The target was a DUF2267 domain-containing protein from an Anaerolineae bacterium, possibly just one domain of it: MRHTPFWVRRDRMTKDEFLNAVQERLNLADKDEAETAVRSVLAATADRLTPEEANDLASQLPHELAEFIRRRPGGVQKMDYDTYIARIQHDLDLADPAQAERVARGVLSVVRDAVGEGEWQDVVSQMPMDMKEMFIQV

The starting design was a 91-residue minibinder: DYSGMSPAELAEALDRLKEMKAFLDRKEKRITRTIPAREAKMARMEANGEAEGNEEYEDLLQENADSKAYLPQAKIDQKINAKKIAAVQAQ

The site spanned helices and loops of the target and was rich in charge. The binder's first helix ran from the target's D96, P97, A98, E101 and R102, past Y81 and D82, to M129, D130 and E133. Its second helix met the target's loop residue K78. Every structure and binding change here was computed by a model, and none was measured.

We began with F23Y+T34V. In the binder's first helix, F23 lay against the target's P97, A98 and E101, and T34 against its M129. The variant was predicted to gain affinity and became the working design. Both new side chains kept those partners, although the binder's D66 now sat near the target's like-charged D80. Valine may have suited the greasy methionine better than threonine did, and tyrosine preserved the aromatic ring, but we could not separate their contributions.

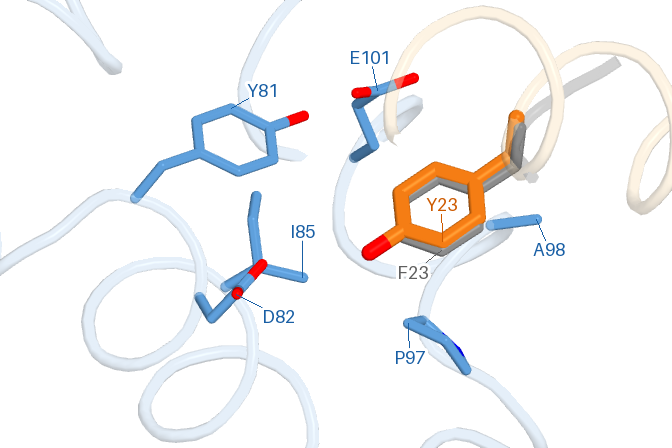
F23Y near the target's P97, A98 and E101, with the old side chain gray, the new one orange and target residues blue. These views use one predicted model apiece and draw its polar contacts as dashes; the text follows the consensus of the predictions, so the two can differ.

Next came R33E+A37V+E63V. The binder's R33 formed a salt bridge with the target's E133, while A37 and E63 only grazed its M129 and P128. The model flagged a possible large loss of affinity. It could not place the binder reliably, so there were no new contacts to read. Putting an acid opposite E133 plausibly turned attraction into repulsion.

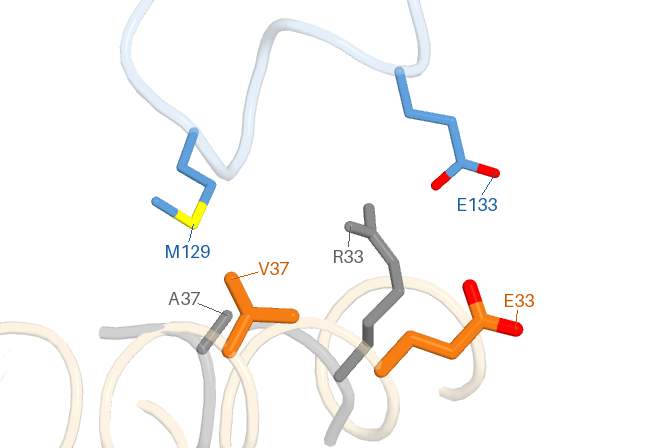
R33E+A37V beside the target's M129 and E133.

E19R+D59G changed both helices, where E19 paired with the target's R102 and D59 with its K78. This candidate was expected to bind far more weakly than the working design. No dependable arrangement emerged. Arginine would have faced another arginine, and glycine both removed a charge and tends to destabilize helices.

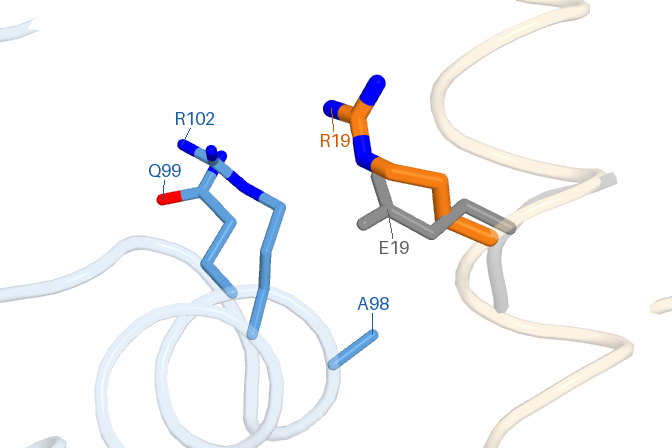
E19R near the target's A98, Q99 and R102.

E19R+R26Q+D59E revisited those positions and added R26, which bridged to the target's E101. With these mutations, what we saw was much looser predicted binding. The complex was again uncertain. Position 59 stayed acidic this time, which cast suspicion on the shared E19R, though losing R26's charge could also have mattered.

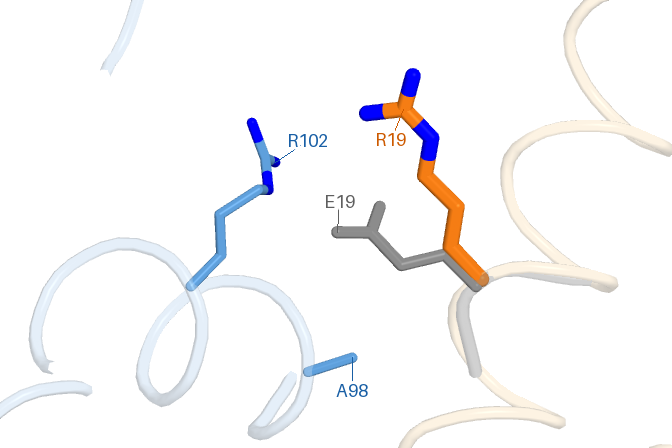
E19R, overlaid on the earlier design's pose, with the target's A98 and R102.

A37Y+E63M+Y70F altered the fringe: A37 brushed the target's M129, E63 its P128, and Y70 its D80 and D82. The variant was predicted to lose a great deal of affinity. Its placement was unresolved, and such light original contacts offered little explanation.

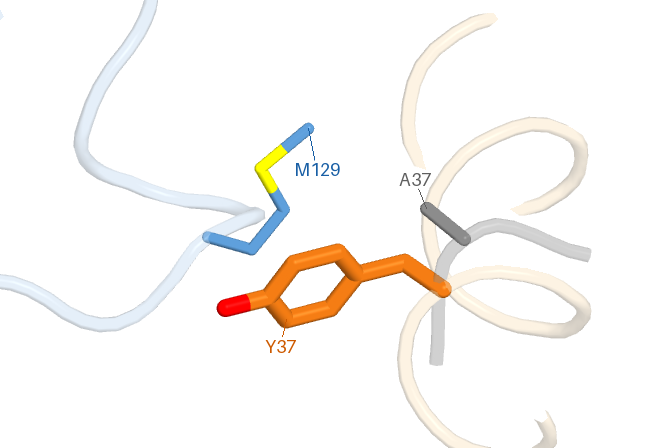
A37Y beside the target's M129.

In R16Y+R30I, the binder's R16 had been paired with the target's D96, while R30 bridged to its D82 and rested on Y81 and D130. The computed result flagged little change in affinity, and we kept the working design. Y16 packed against D96 and hydrogen-bonded to it, and I30 touched the target's Y81, D130, E133 and M134. The binder's Y23 and K27 also reached Y81, and its K41 reached M129. Extra packing may have offset the lost salt bridges.

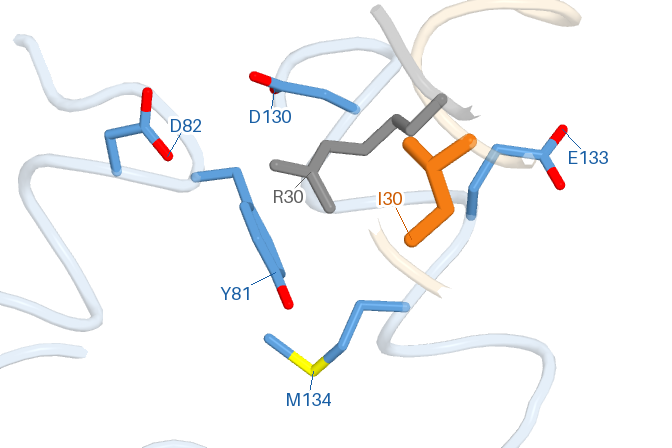
R30I among the target's Y81, D82, D130, E133 and M134.

R16H+E19W replaced the binder's partners for the target's D96 and R102. Its modelled binding was far weaker than the working design's. The prediction settled on no trustworthy pose. Since position 16 had just accepted tyrosine, losing the acid at 19 was the likelier cause, though it was not tested alone.

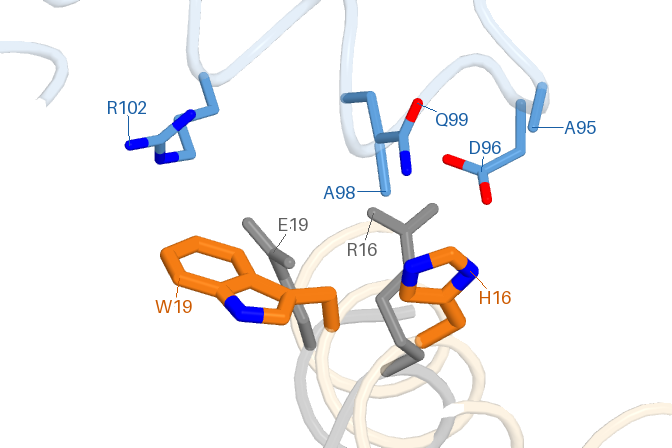
R16H+E19W near the target's D96, A98 and R102.

Then came M20K+Y23I+Y70K. M20 and Y23 together covered the target's stretch around P97 and A98, and Y70 skimmed its D80 and D82. Introducing these gave much looser predicted binding. The binder's position became unclear. A charge at 20 and a smaller, branched side chain at 23 probably made a poor cover for proline and alanine.

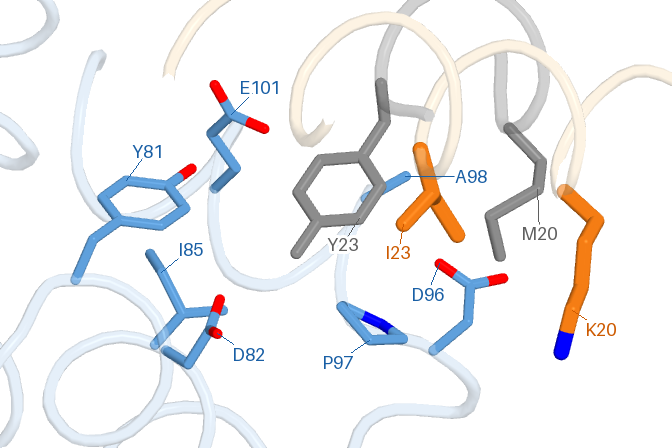
M20K+Y23I around the target's D96, P97, A98 and E101.

In K41E+D66N+Y70W, the binder's K41 had grazed the target's M129, D66 had sat near its D80, and Y70 had lightly met D80 and D82. The variant was predicted to gain affinity, and we carried all three mutations forward. E41 packed on M129, while N66 and W70 made only light contact. The binder's R38 gained a salt bridge to the target's D130, and M20 slipped off A98. Removing the repulsion at 66 and gaining that bridge were both plausible contributors.

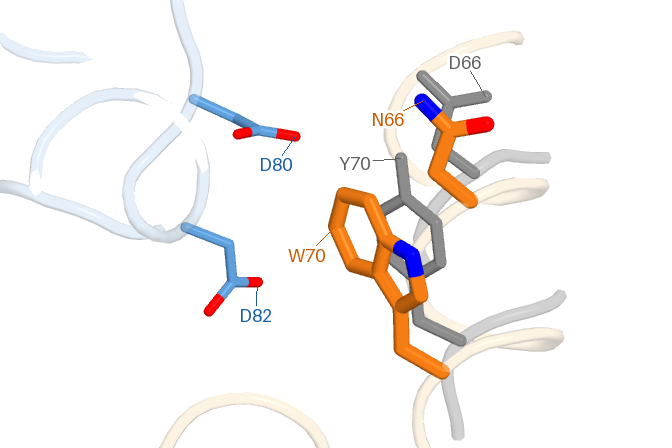
D66N+Y70W beside the target's D80 and D82.

K27R+V34H+N66F followed. K27 bridged to the target's D82, V34 lay on its M129 and D130, and N66 brushed its D80. The model flagged a possible steep drop in affinity. It gave no reliable complex. All three replacements were bulkier, so crowding was one possibility, particularly in valine's place against M129.

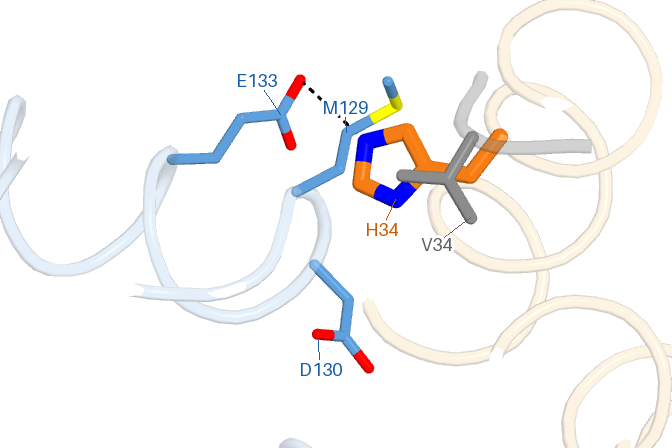
V34H near the target's M129, D130 and E133.

R16F+D59W put aromatic rings where the binder had salt bridges to the target's D96 and K78. We obtained a prediction of far weaker binding than the working design. F16 still packed on D96, and W59 on the target's K78 and M79. But the binder's E55 also lost its bridge to K78, and its E63 came near the target's acidic D130. Here packing apparently could not replace charge pairing.

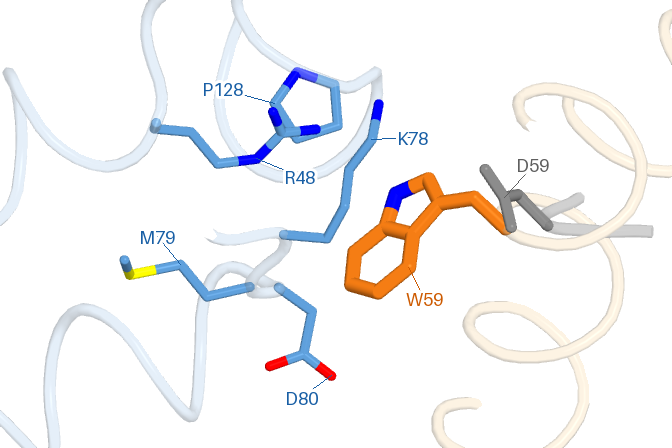
D59W among the target's R48, K78, M79, D80 and P128.

Y23R+R38K changed the ring lying on the target's P97, A98 and E101, and the arginine paired with its D130. With this pair, computed binding was much looser. No convincing pose was found. R38K conserved charge, so losing the aromatic ring seemed the more likely problem.

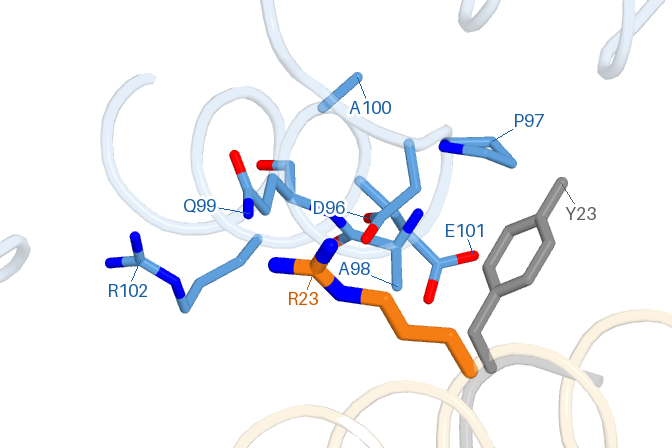
Y23R, overlaid on the earlier design's pose, near the target's P97, A98, E101 and R102.

In E9Q+E63N, the binder's E9 had no consistent contact with the target, and E63 only skimmed its P128. The variant was predicted to gain substantial affinity and became the working design. Q9 still had no steady partner, but N63 packed on the target's D80. The binder's D59 switched its salt bridge from K78 to the target's R48, and W70 reached A86. The binder's R26 moved away from the target's like-charged R105, and E41 left M129. A shorter, neutral residue at 63 probably let the second helix settle beside the acidic loop, although E9Q could have contributed.

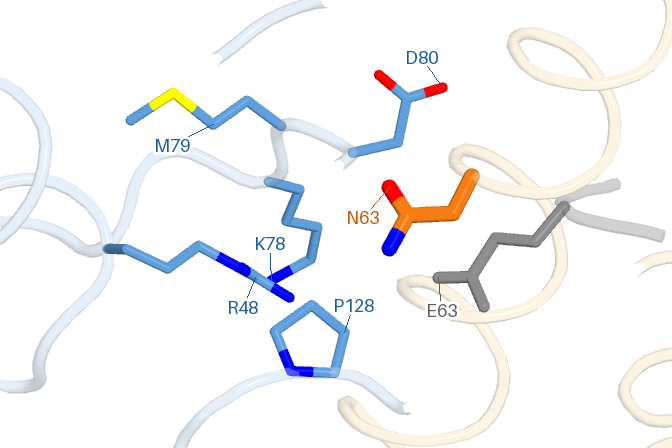
E63N among the target's R48, K78, D80 and P128.

We then tried K27M+N66R+W70K. K27 rested on the target's D82, N66 grazed its D80 and T83, and W70 hydrogen-bonded to D80 while packing on D82 and A86. The model flagged a possible major loss of affinity. The binding geometry was uncertain. Positive charges near acids might look attractive, but lysine could hardly replace tryptophan's broad surface.

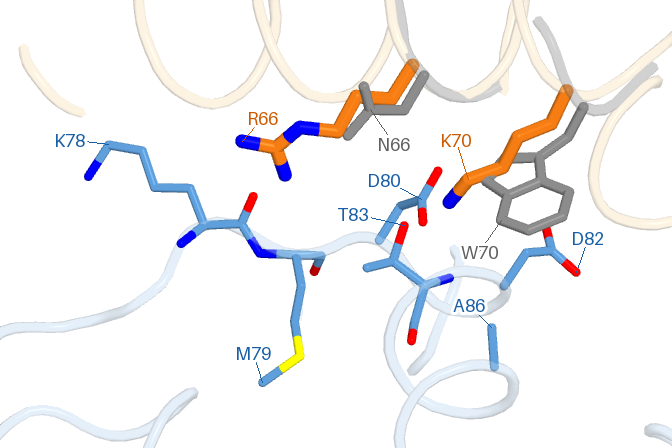
N66R+W70K, overlaid on the earlier design's pose, near the target's D80, D82, T83 and A86.

K27L+R30N removed both positive charges beside the target's D82, along with R30's packing on its Y81 and D130. This candidate was expected to bind far more weakly than the working design. It could not be positioned with confidence. Isoleucine at 30 had been tolerated with K27 present, so perhaps D82 needed a positive neighbor, or asparagine packed too poorly.

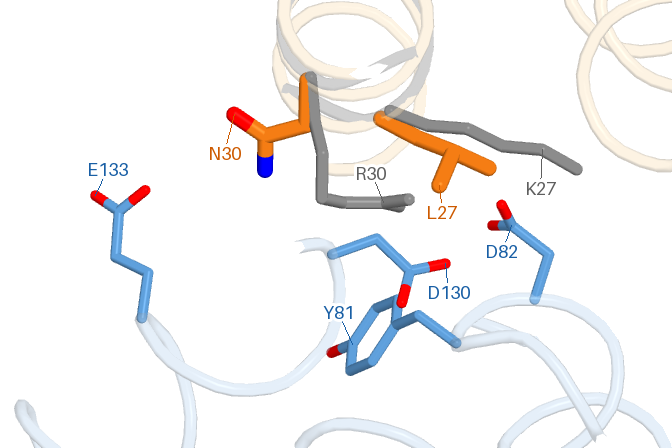
K27L+R30N, overlaid on the earlier design's pose, near the target's Y81, D82 and D130.

In R38L+N63E, R38 had bridged to the target's D130 and lain on its M129, and N63 had rested on its D80. Introducing these gave much looser modelled binding. L38 kept only the packing on M129. E63 hydrogen-bonded to the backbone of the target's M129 and D130, but brought its charge close to D130, and the binder's D59 swung back from R48 to K78. D130 had traded a positive partner for a negative neighbor, which likely outweighed the new hydrogen bonds.

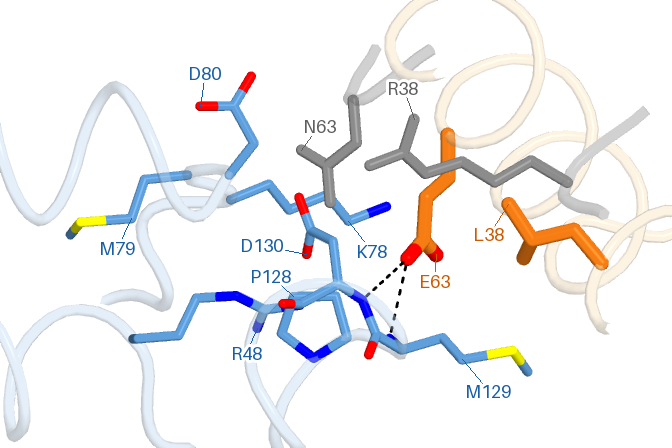
R38L+N63E near the target's D80, P128, M129 and D130.

R16K+R38K shortened two arginines to lysines. R16 by now had no steady partner, while R38 held the target's M129 and D130. The variant was predicted to lose affinity, though less drastically. K16 stayed unengaged and K38 kept the bridge and packing. The binder's N66 gained contact with the target's D80, while W70 left A86. These small shifts did not clearly explain the loss.

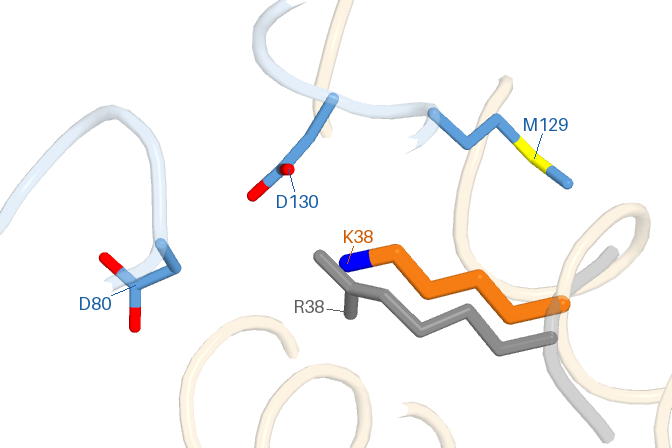
R38K beside the target's M129 and D130.

The best design overall combined E9Q+F23Y+T34V+K41E+E63N+D66N+Y70W. It had a confidently modelled interface and was predicted to bind far better than the start: DYSGMSPAQLAEALDRLKEMKAYLDRKEKRITRVIPAREAEMARMEANGEAEGNEEYEDLLQNNANSKAWLPQAKIDQKINAKKIAAVQAQ

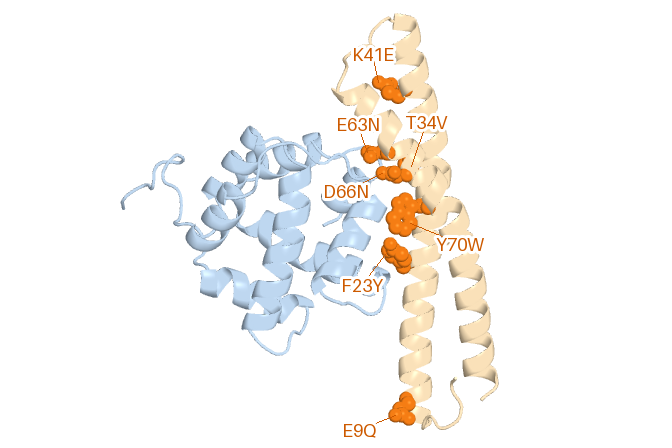
The whole final complex, with the target pale blue, the binder pale orange and side chains that differ from the start as orange spheres.

So what did this target want? Since mutations always came in groups, each preference was an inference. Along the binder's first helix, the predictions favored matched charges: an acid at 19 for the target's R102, a positive side chain at 27 beside D82, and arginines at 26, 33 and 38 for E101, E133 and D130. They favored packing in between, with methionine at 20 and an aromatic ring at 23 over the target's P97, and a compact valine at 34 on its M129. Position 30 held arginine against the target's Y81 and D82 but also tolerated isoleucine.

Along the second helix, they favored acids at 55 and 59 for the target's K78 and R48, and glutamine at 62 hydrogen-bonding to the K78 backbone. Neutral asparagines at 63 and 66 suited the surroundings of the target's D80, with tryptophan at 70 reaching its D80, D82 and A86. The predictions argued against reversing paired charges, putting charged residues at 20 or 23, stripping the positive charges from both 27 and 30, and pointing acids at the target's D80 and D130.